# Reading a minibinder interface on a Bacillaceae MBL fold metallo-hydrolase

A tyrosine on one of the target's strands sits in the middle of this site, among aliphatic side chains and near a helix carrying an aspartate. The target is an MBL fold metallo-hydrolase from Bacillaceae, and the binder is a 73-residue miniprotein. Every structure here is a model, and every verdict on binding comes from a computed assessment of the interface, not from a measurement.

Target sequence: MLIKLYLTHLHLDHTIGIPDVWLTGSLPTGGKREQPLKIWGPKGTEKMMVHMNKAYKADLDARDDSGNGNVEGASNVANDIKEGIVYNKKGIEVIAFKVDHKSIEPAFGYRVNYKGHSVVISGDTRYNENLIKFSKGADVVIHEVAAAKPDNESESIANILDLHTTPEEAGKVFS

Starting binder: GRLTVDAAIVPFNPSDDADLTYEERIAAELSDGALVVADDDDDDDDELTLYVATPIRRKDGKKGALITTIRMS

Folding the sequences together gives this model.
Amino acid sequence: MLIKLYLTHLHLDHTIGIPDVWLTGSLPTGGKREQPLKIWGPKGTEKMMVHMNKAYKADLDARDDSGNGNVEGASNVANDIKEGIVYNKKGIEVIAFKVDHKSIEPAFGYRVNYKGHSVVISGDTRYNENLIKFSKGADVVIHEVAAAKPDNESESIANILDLHTTPEEAGKVFS
Amino acid sequence: GRLTVDAAIVPFNPSDDADLTYEERIAAELSDGALVVADDDDDDDDELTLYVATPIRRKDGKKGALITTIRMS
């Protein structure tokens, strides 16, 4: 089993789970991963993983010194990427394209092409022309939508909604 | 080639984690902030599997995830 992660952006809700899936994923009772976890993401992904390795050094060293556990499975390979083709092997093509998540840059959506089919994921994004461009001809598009009930007037909700695509805007993407 | 799309609602709490595959757990824990690409092919099918999770509220008010699984072959 080869597992590759393509991060859309580095907000906490998408990254705080990484130590769990990374470190427990190499355990027999977890993911049984025997190869490094491979991660692609926006600039800052490599630096984040360097510091995570330092944070868990005691556990990682204990696995290496004792000969217990899978040392390769406990490792990771992280790659900072830019827009464009970020993986193109074995007929698998992964294309990163910029999207608009206002508060964090860069943020990416992804298009995956394989065996004559194509899948697009938007990630968290405001309405943007680049997503429309990279969704053309796709077999599947997975697009986020955010809304609040009409009587929800809090400033914190309005600030959250400003980072996302509304139902009306999503309708324009798919028209 | 073939493309299939399957979607399932899964519980997002510790007592239900035993029902998730590792790939599904990765998707659920990272939410829609990651695309999970798995090559689970032992060379017979050349199948590529994609996982994406979306956070949802379940009918009972507990958190869950809608996991979309896309198989390409």

At the start, the binder's second strand pairs with the target strand carrying Y6, its helix lies against target I3, D20 and V21, and its later strands cover target Y114, V119 and I142. All mutations are in the binder, and each candidate is built from and compared with the best design so far.

## Candidate 1: D16Y/D46P

D16Y/D46P is predicted to strengthen binding. Binder position 46, in a loop, gives up a salt bridge with target K115, keeps its backbone hydrogen bond to target Y114 and now packs against target K90. The backbones of binder D40, D41 and D43 also gain hydrogen bonds to that lysine, so proline may be settling the loop. Position 16 has no lasting contact before or after. Both mutations carry forward.

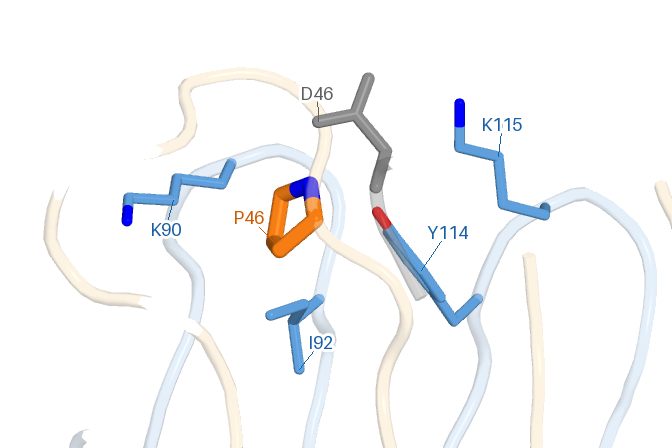
D46P near target K90, Y114 and K115, with the old side chain gray, the new one orange and target residues blue. Here and below, any dashes link polar atoms that lie close in one sampled model; some don't hold up in repeat predictions, and the text doesn't count them.

## Candidate 2: D32Y/L50A

With D32Y/L50A, the modelled interaction gets weaker. The tyrosine looks helpful: it removes a loop charge close to target D124 and E144, hydrogen bonds to target S122 and packs on target G123, I142 and E144. However, alanine on the third strand loses the leucine's contacts with target V112 and V119. That lost hydrophobic cover plausibly outweighs the gains.

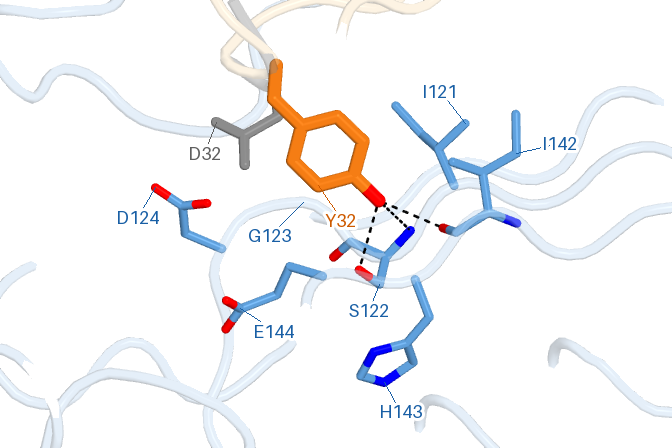
D32Y beside target S122, D124, I142 and E144.

## Candidate 3: E23P/P46D

E23P/P46D ranks about level and is not kept. Proline in the helix retains the contact with target I3 and adds target M1. Restoring aspartate at 46 loses the packing on target K90, and binder D40 loses its hydrogen bond there. Either the effects cancel, or P46 matters less than its contacts suggest.

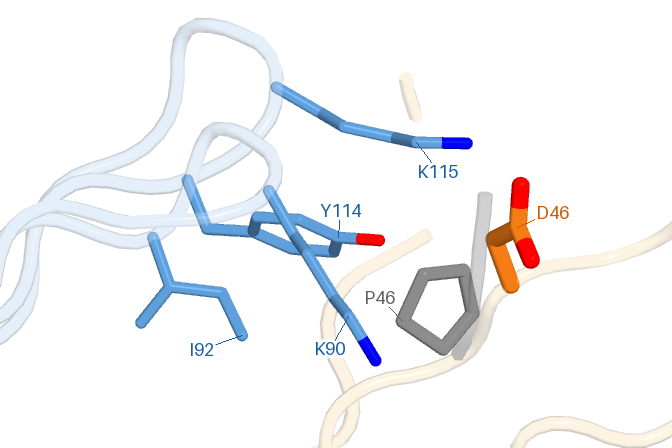
P46D near target K90, Y114 and K115.

## Candidate 4: Y22S/S31N/G33T/V37F

Y22S/S31N/G33T/V37F is expected to be a far weaker binder. Binder G33 and V37 normally make backbone hydrogen bonds with target T8 and K4, respectively, and both replacements lose them, suggesting disrupted strand pairing. Serine at 22 also gives up the tyrosine's packing and hydrogen bonds. New bonds from binder N31 to target D13 and H14 do not compensate.

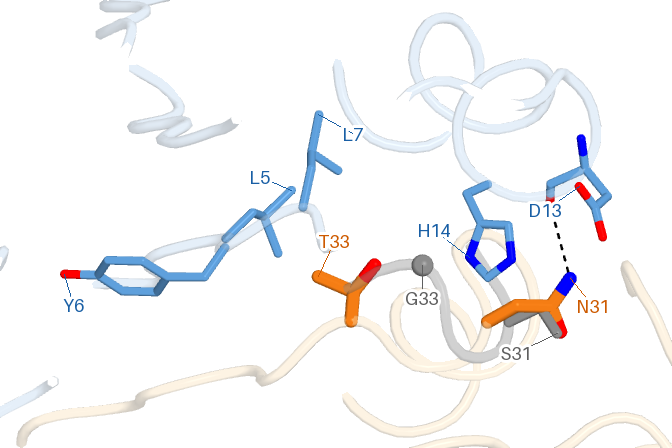
G33T and S31N near target Y6, L7, D13 and H14, with the old binder laid onto the new pose.

## Candidate 5: G33H/V36Q/L48K/M72T

G33H/V36Q/L48K/M72T ranks far worse. The model cannot place this binder reliably, so there are no new contacts to interpret. The mutations replace the glycine beside target T8 and put more polar residues where the binder covers target L5, I92, Y114 and V119. Any of these could contribute.

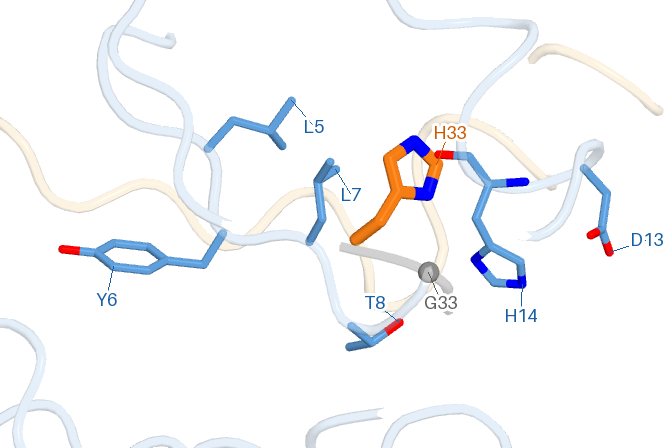
G33H near target L7, T8 and H14.

## Candidate 6: I26K/A38I

I26K/A38I is computed to be unfavorable. Lysine in the helix gains a salt bridge with target D20 and still touches target V21, but loses target I3 and L5. On the second strand, isoleucine at 38 adds target I3 to its contact with target M1. Binder Y22 also changes hydrogen bond partners. A charge beside this hydrophobic patch may be costly, or the larger residue at 38 may displace the helix.

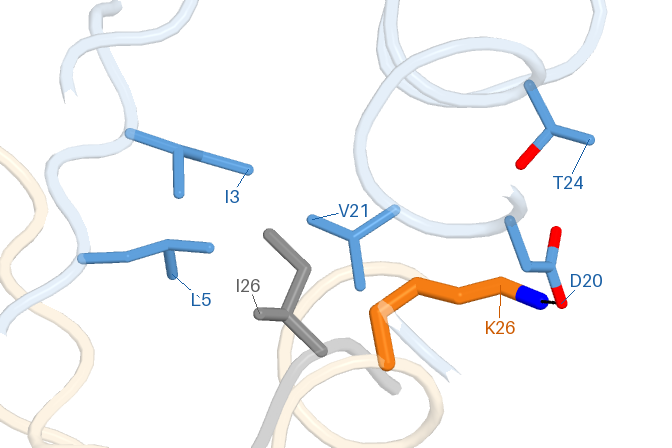
I26K among target I3, L5, D20 and V21.

## Candidate 7: E29D/M72F

E29D/M72F is predicted to weaken binding. The shorter acid in the helix stays close to the negative charge of target D20 while no longer packing against it. Phenylalanine on the fourth strand touches the same target residues as methionine: Y114, H117 and V119. Keeping the repulsion with less packing could hurt, but the contacts do not clearly explain the drop.

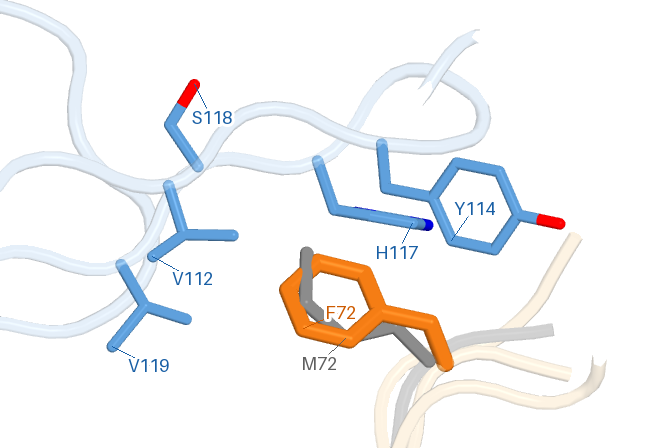
M72F against target Y114, H117 and V119.

## Candidate 8: G33L/A34D

For G33L/A34D, predicted binding is weaker. Leucine reaches target G123 and E144 but loses the glycine's backbone bonds to target T8 and H14. Aspartate at 34, replacing a barely engaged alanine, takes over bonding to both. Meanwhile, binder L30 loses target H14, G17 and I18. A side chain at 33 seems to force this loop into another arrangement.

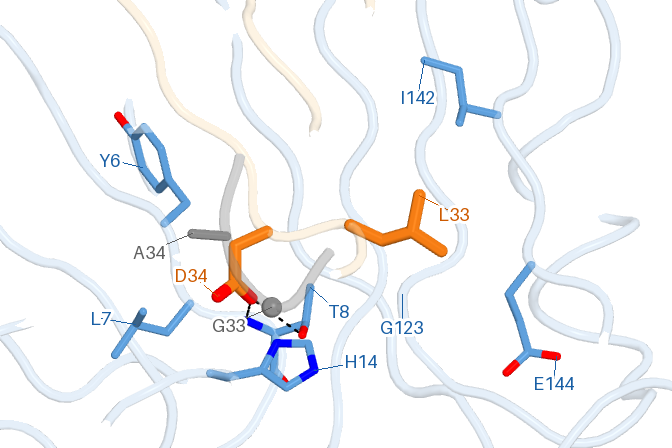
G33L and A34D near target T8, H14, G123 and E144, with the old binder laid onto the new pose.

## Candidate 9: G1S/P14A

G1S/P14A leaves the modelled interaction essentially unchanged and is not kept. The terminal serine hydrogen bonds to target H117, as the glycine backbone does, and adds contacts with target K115. Loop position 14 of the binder has no persistent contact either way. Extra bonds at a chain end may be worth little.

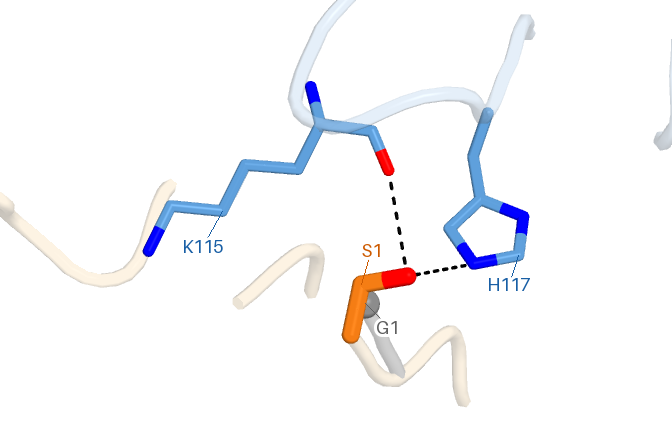
G1S beside target K115 and H117.

## Candidate 10: L35P/M72S

L35P/M72S is computed to be strongly unfavorable. Proline retains a backbone bond to target Y6 and packing on target Y6 and I121, but loses target Y110. It also lacks an amide hydrogen and fits poorly within a paired strand. Serine at 72 keeps only target Y114, losing target H117 and V119. Strand distortion is a plausible cause, though neither mutation is tested alone.

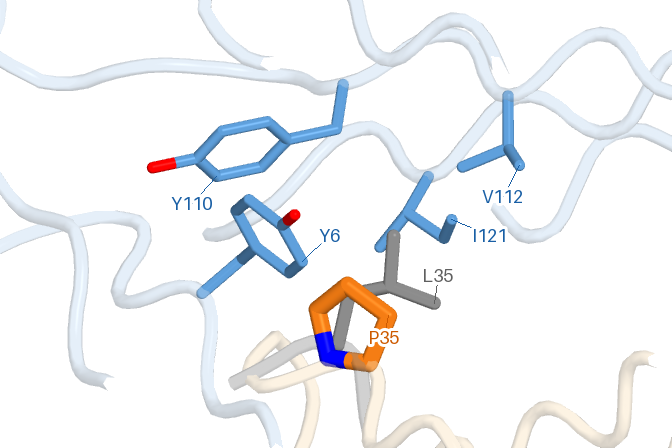
L35P near target Y6, Y110 and I121.

## Candidate 11: Y22E/T54E

The modelled interaction gets stronger with Y22E/T54E. Glutamate at 22 keeps packing on target I3 and G31 and replaces the tyrosine's hydrogen bond to target R33 with a salt bridge, which may explain the gain. On the third strand, position 54 goes from grazing target I142 to packing on target E144, despite the matching charge. Both mutations join the best design so far.

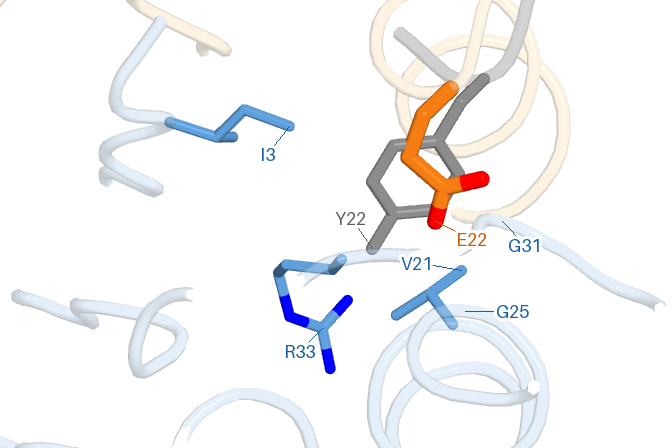
Y22E near target I3, G31 and R33.

## Candidate 12: D42L/M72A

D42L/M72A makes no clear difference to predicted binding and is set aside. Loop position 42 loses only a glancing contact with target K90. Alanine at 72 gives up most of the methionine's packing on target Y114, H117 and V119. That packing therefore appears dispensable here, which shifts suspicion in candidate 10 toward L35P.

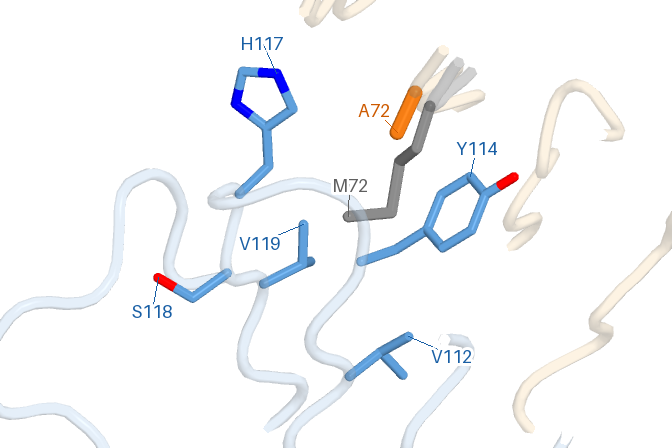
M72A near target Y114, H117 and V119.

## Candidate 13: Y16L/A38S/P46G/L50F

Y16L/A38S/P46G/L50F ranks worse. In the best design so far, binder Y16 now hydrogen bonds to target T24 and G25 and packs on target T24, G30 and G31, and leucine loses all of this. Serine at 38 loosens the contact with target M1, glycine at 46 drops the packing on target K90, and binder E22 loses its salt bridge. Phenylalanine at 50 adds target I121, but the scattered losses apparently dominate.

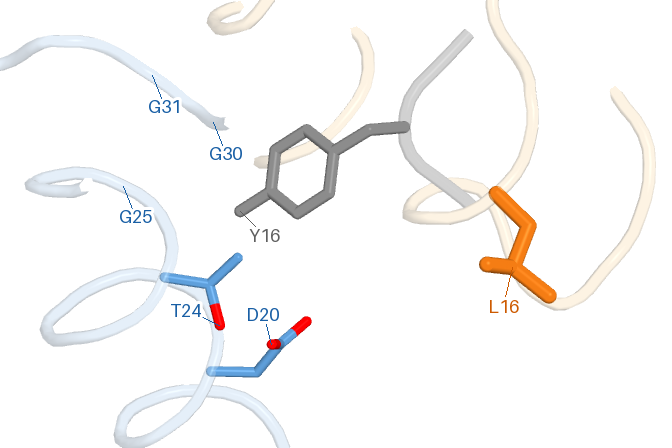
Y16L near target T24, G25, G30 and G31.

## Candidate 14: G1S/I26A/E29L/A65V

G1S/I26A/E29L/A65V is expected to be a stronger binder. Leucine at 29 still packs on target D20 and V21 while removing the charge repulsion, making it the likeliest contributor. Alanine at 26 keeps target V21 and loses target I3, so bulk there seems unnecessary. Binder S1 maintains a hydrogen bond to target H117, and position 65 has no lasting contact before or after. All four carry forward.

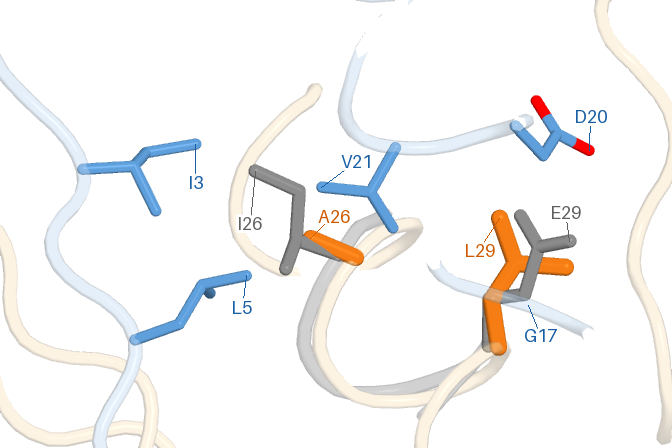
E29L and I26A near target I3, D20 and V21.

## Candidate 15: D40E/L66K

With D40E/L66K, the ranking holds steady, and neither mutation is kept. Loop position 40 goes from brushing target M1 and K90 to a backbone hydrogen bond with the latter. Position 66, on the fourth strand, makes no sustained contact as either residue.

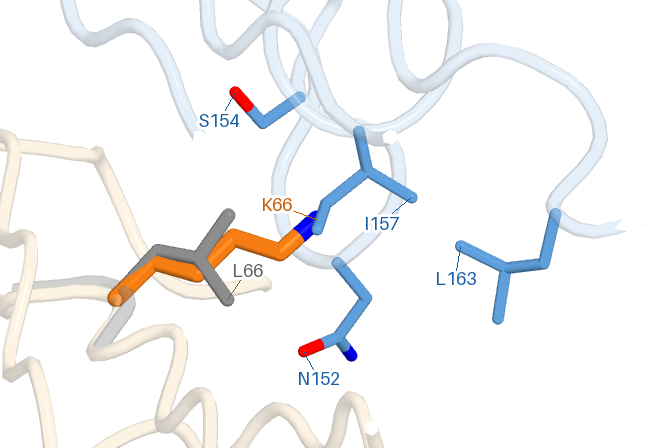
L66K with target N152, S154, I157 and L163.

## What this target wants

Candidate 14 is the best overall. It carries G1S/D16Y/Y22E/I26A/E29L/D46P/T54E/A65V, ranks far better than the start and has a confidently predicted interface.

Final binder: SRLTVDAAIVPFNPSYDADLTEEERAAALLSDGALVVADDDDDDDPELTLYVAEPIRRKDGKKGVLITTIRMS

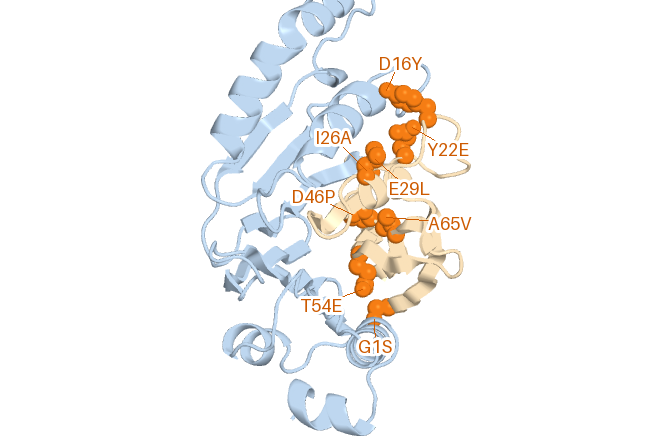
The final complex, with the target pale blue, the binder pale orange and side chains that differ from the start as orange spheres.

Mutations always come in groups here, so single-position preferences are inferences. The predictions chiefly favor intact backbone pairing between binder G33, L35, V37 and D39 and target T8, Y6, K4 and L2. They favor keeping glycine at 33, since every candidate replacing it ranks worse, and avoiding proline at 35.

Around that strand, the models favor hydrophobic cover: binder L30 on target G17 and I18, binder L35 on target Y110 and I121, binder L48 on target I92 and Y114, and binder L50 on target V112 and V119. Binder position 72 seems more forgiving.

On the helix, they favor leucine over an acid at 29, facing target D20, and tolerate alanine at 26, while lysine there appears in a predicted weaker binder. Glutamate at 22 and tyrosine at 16 are also favored, although the salt bridge to target R33 is absent from the final model. What to avoid, on these predictions, is trading strand pairing or central hydrophobic packing for a few extra polar contacts.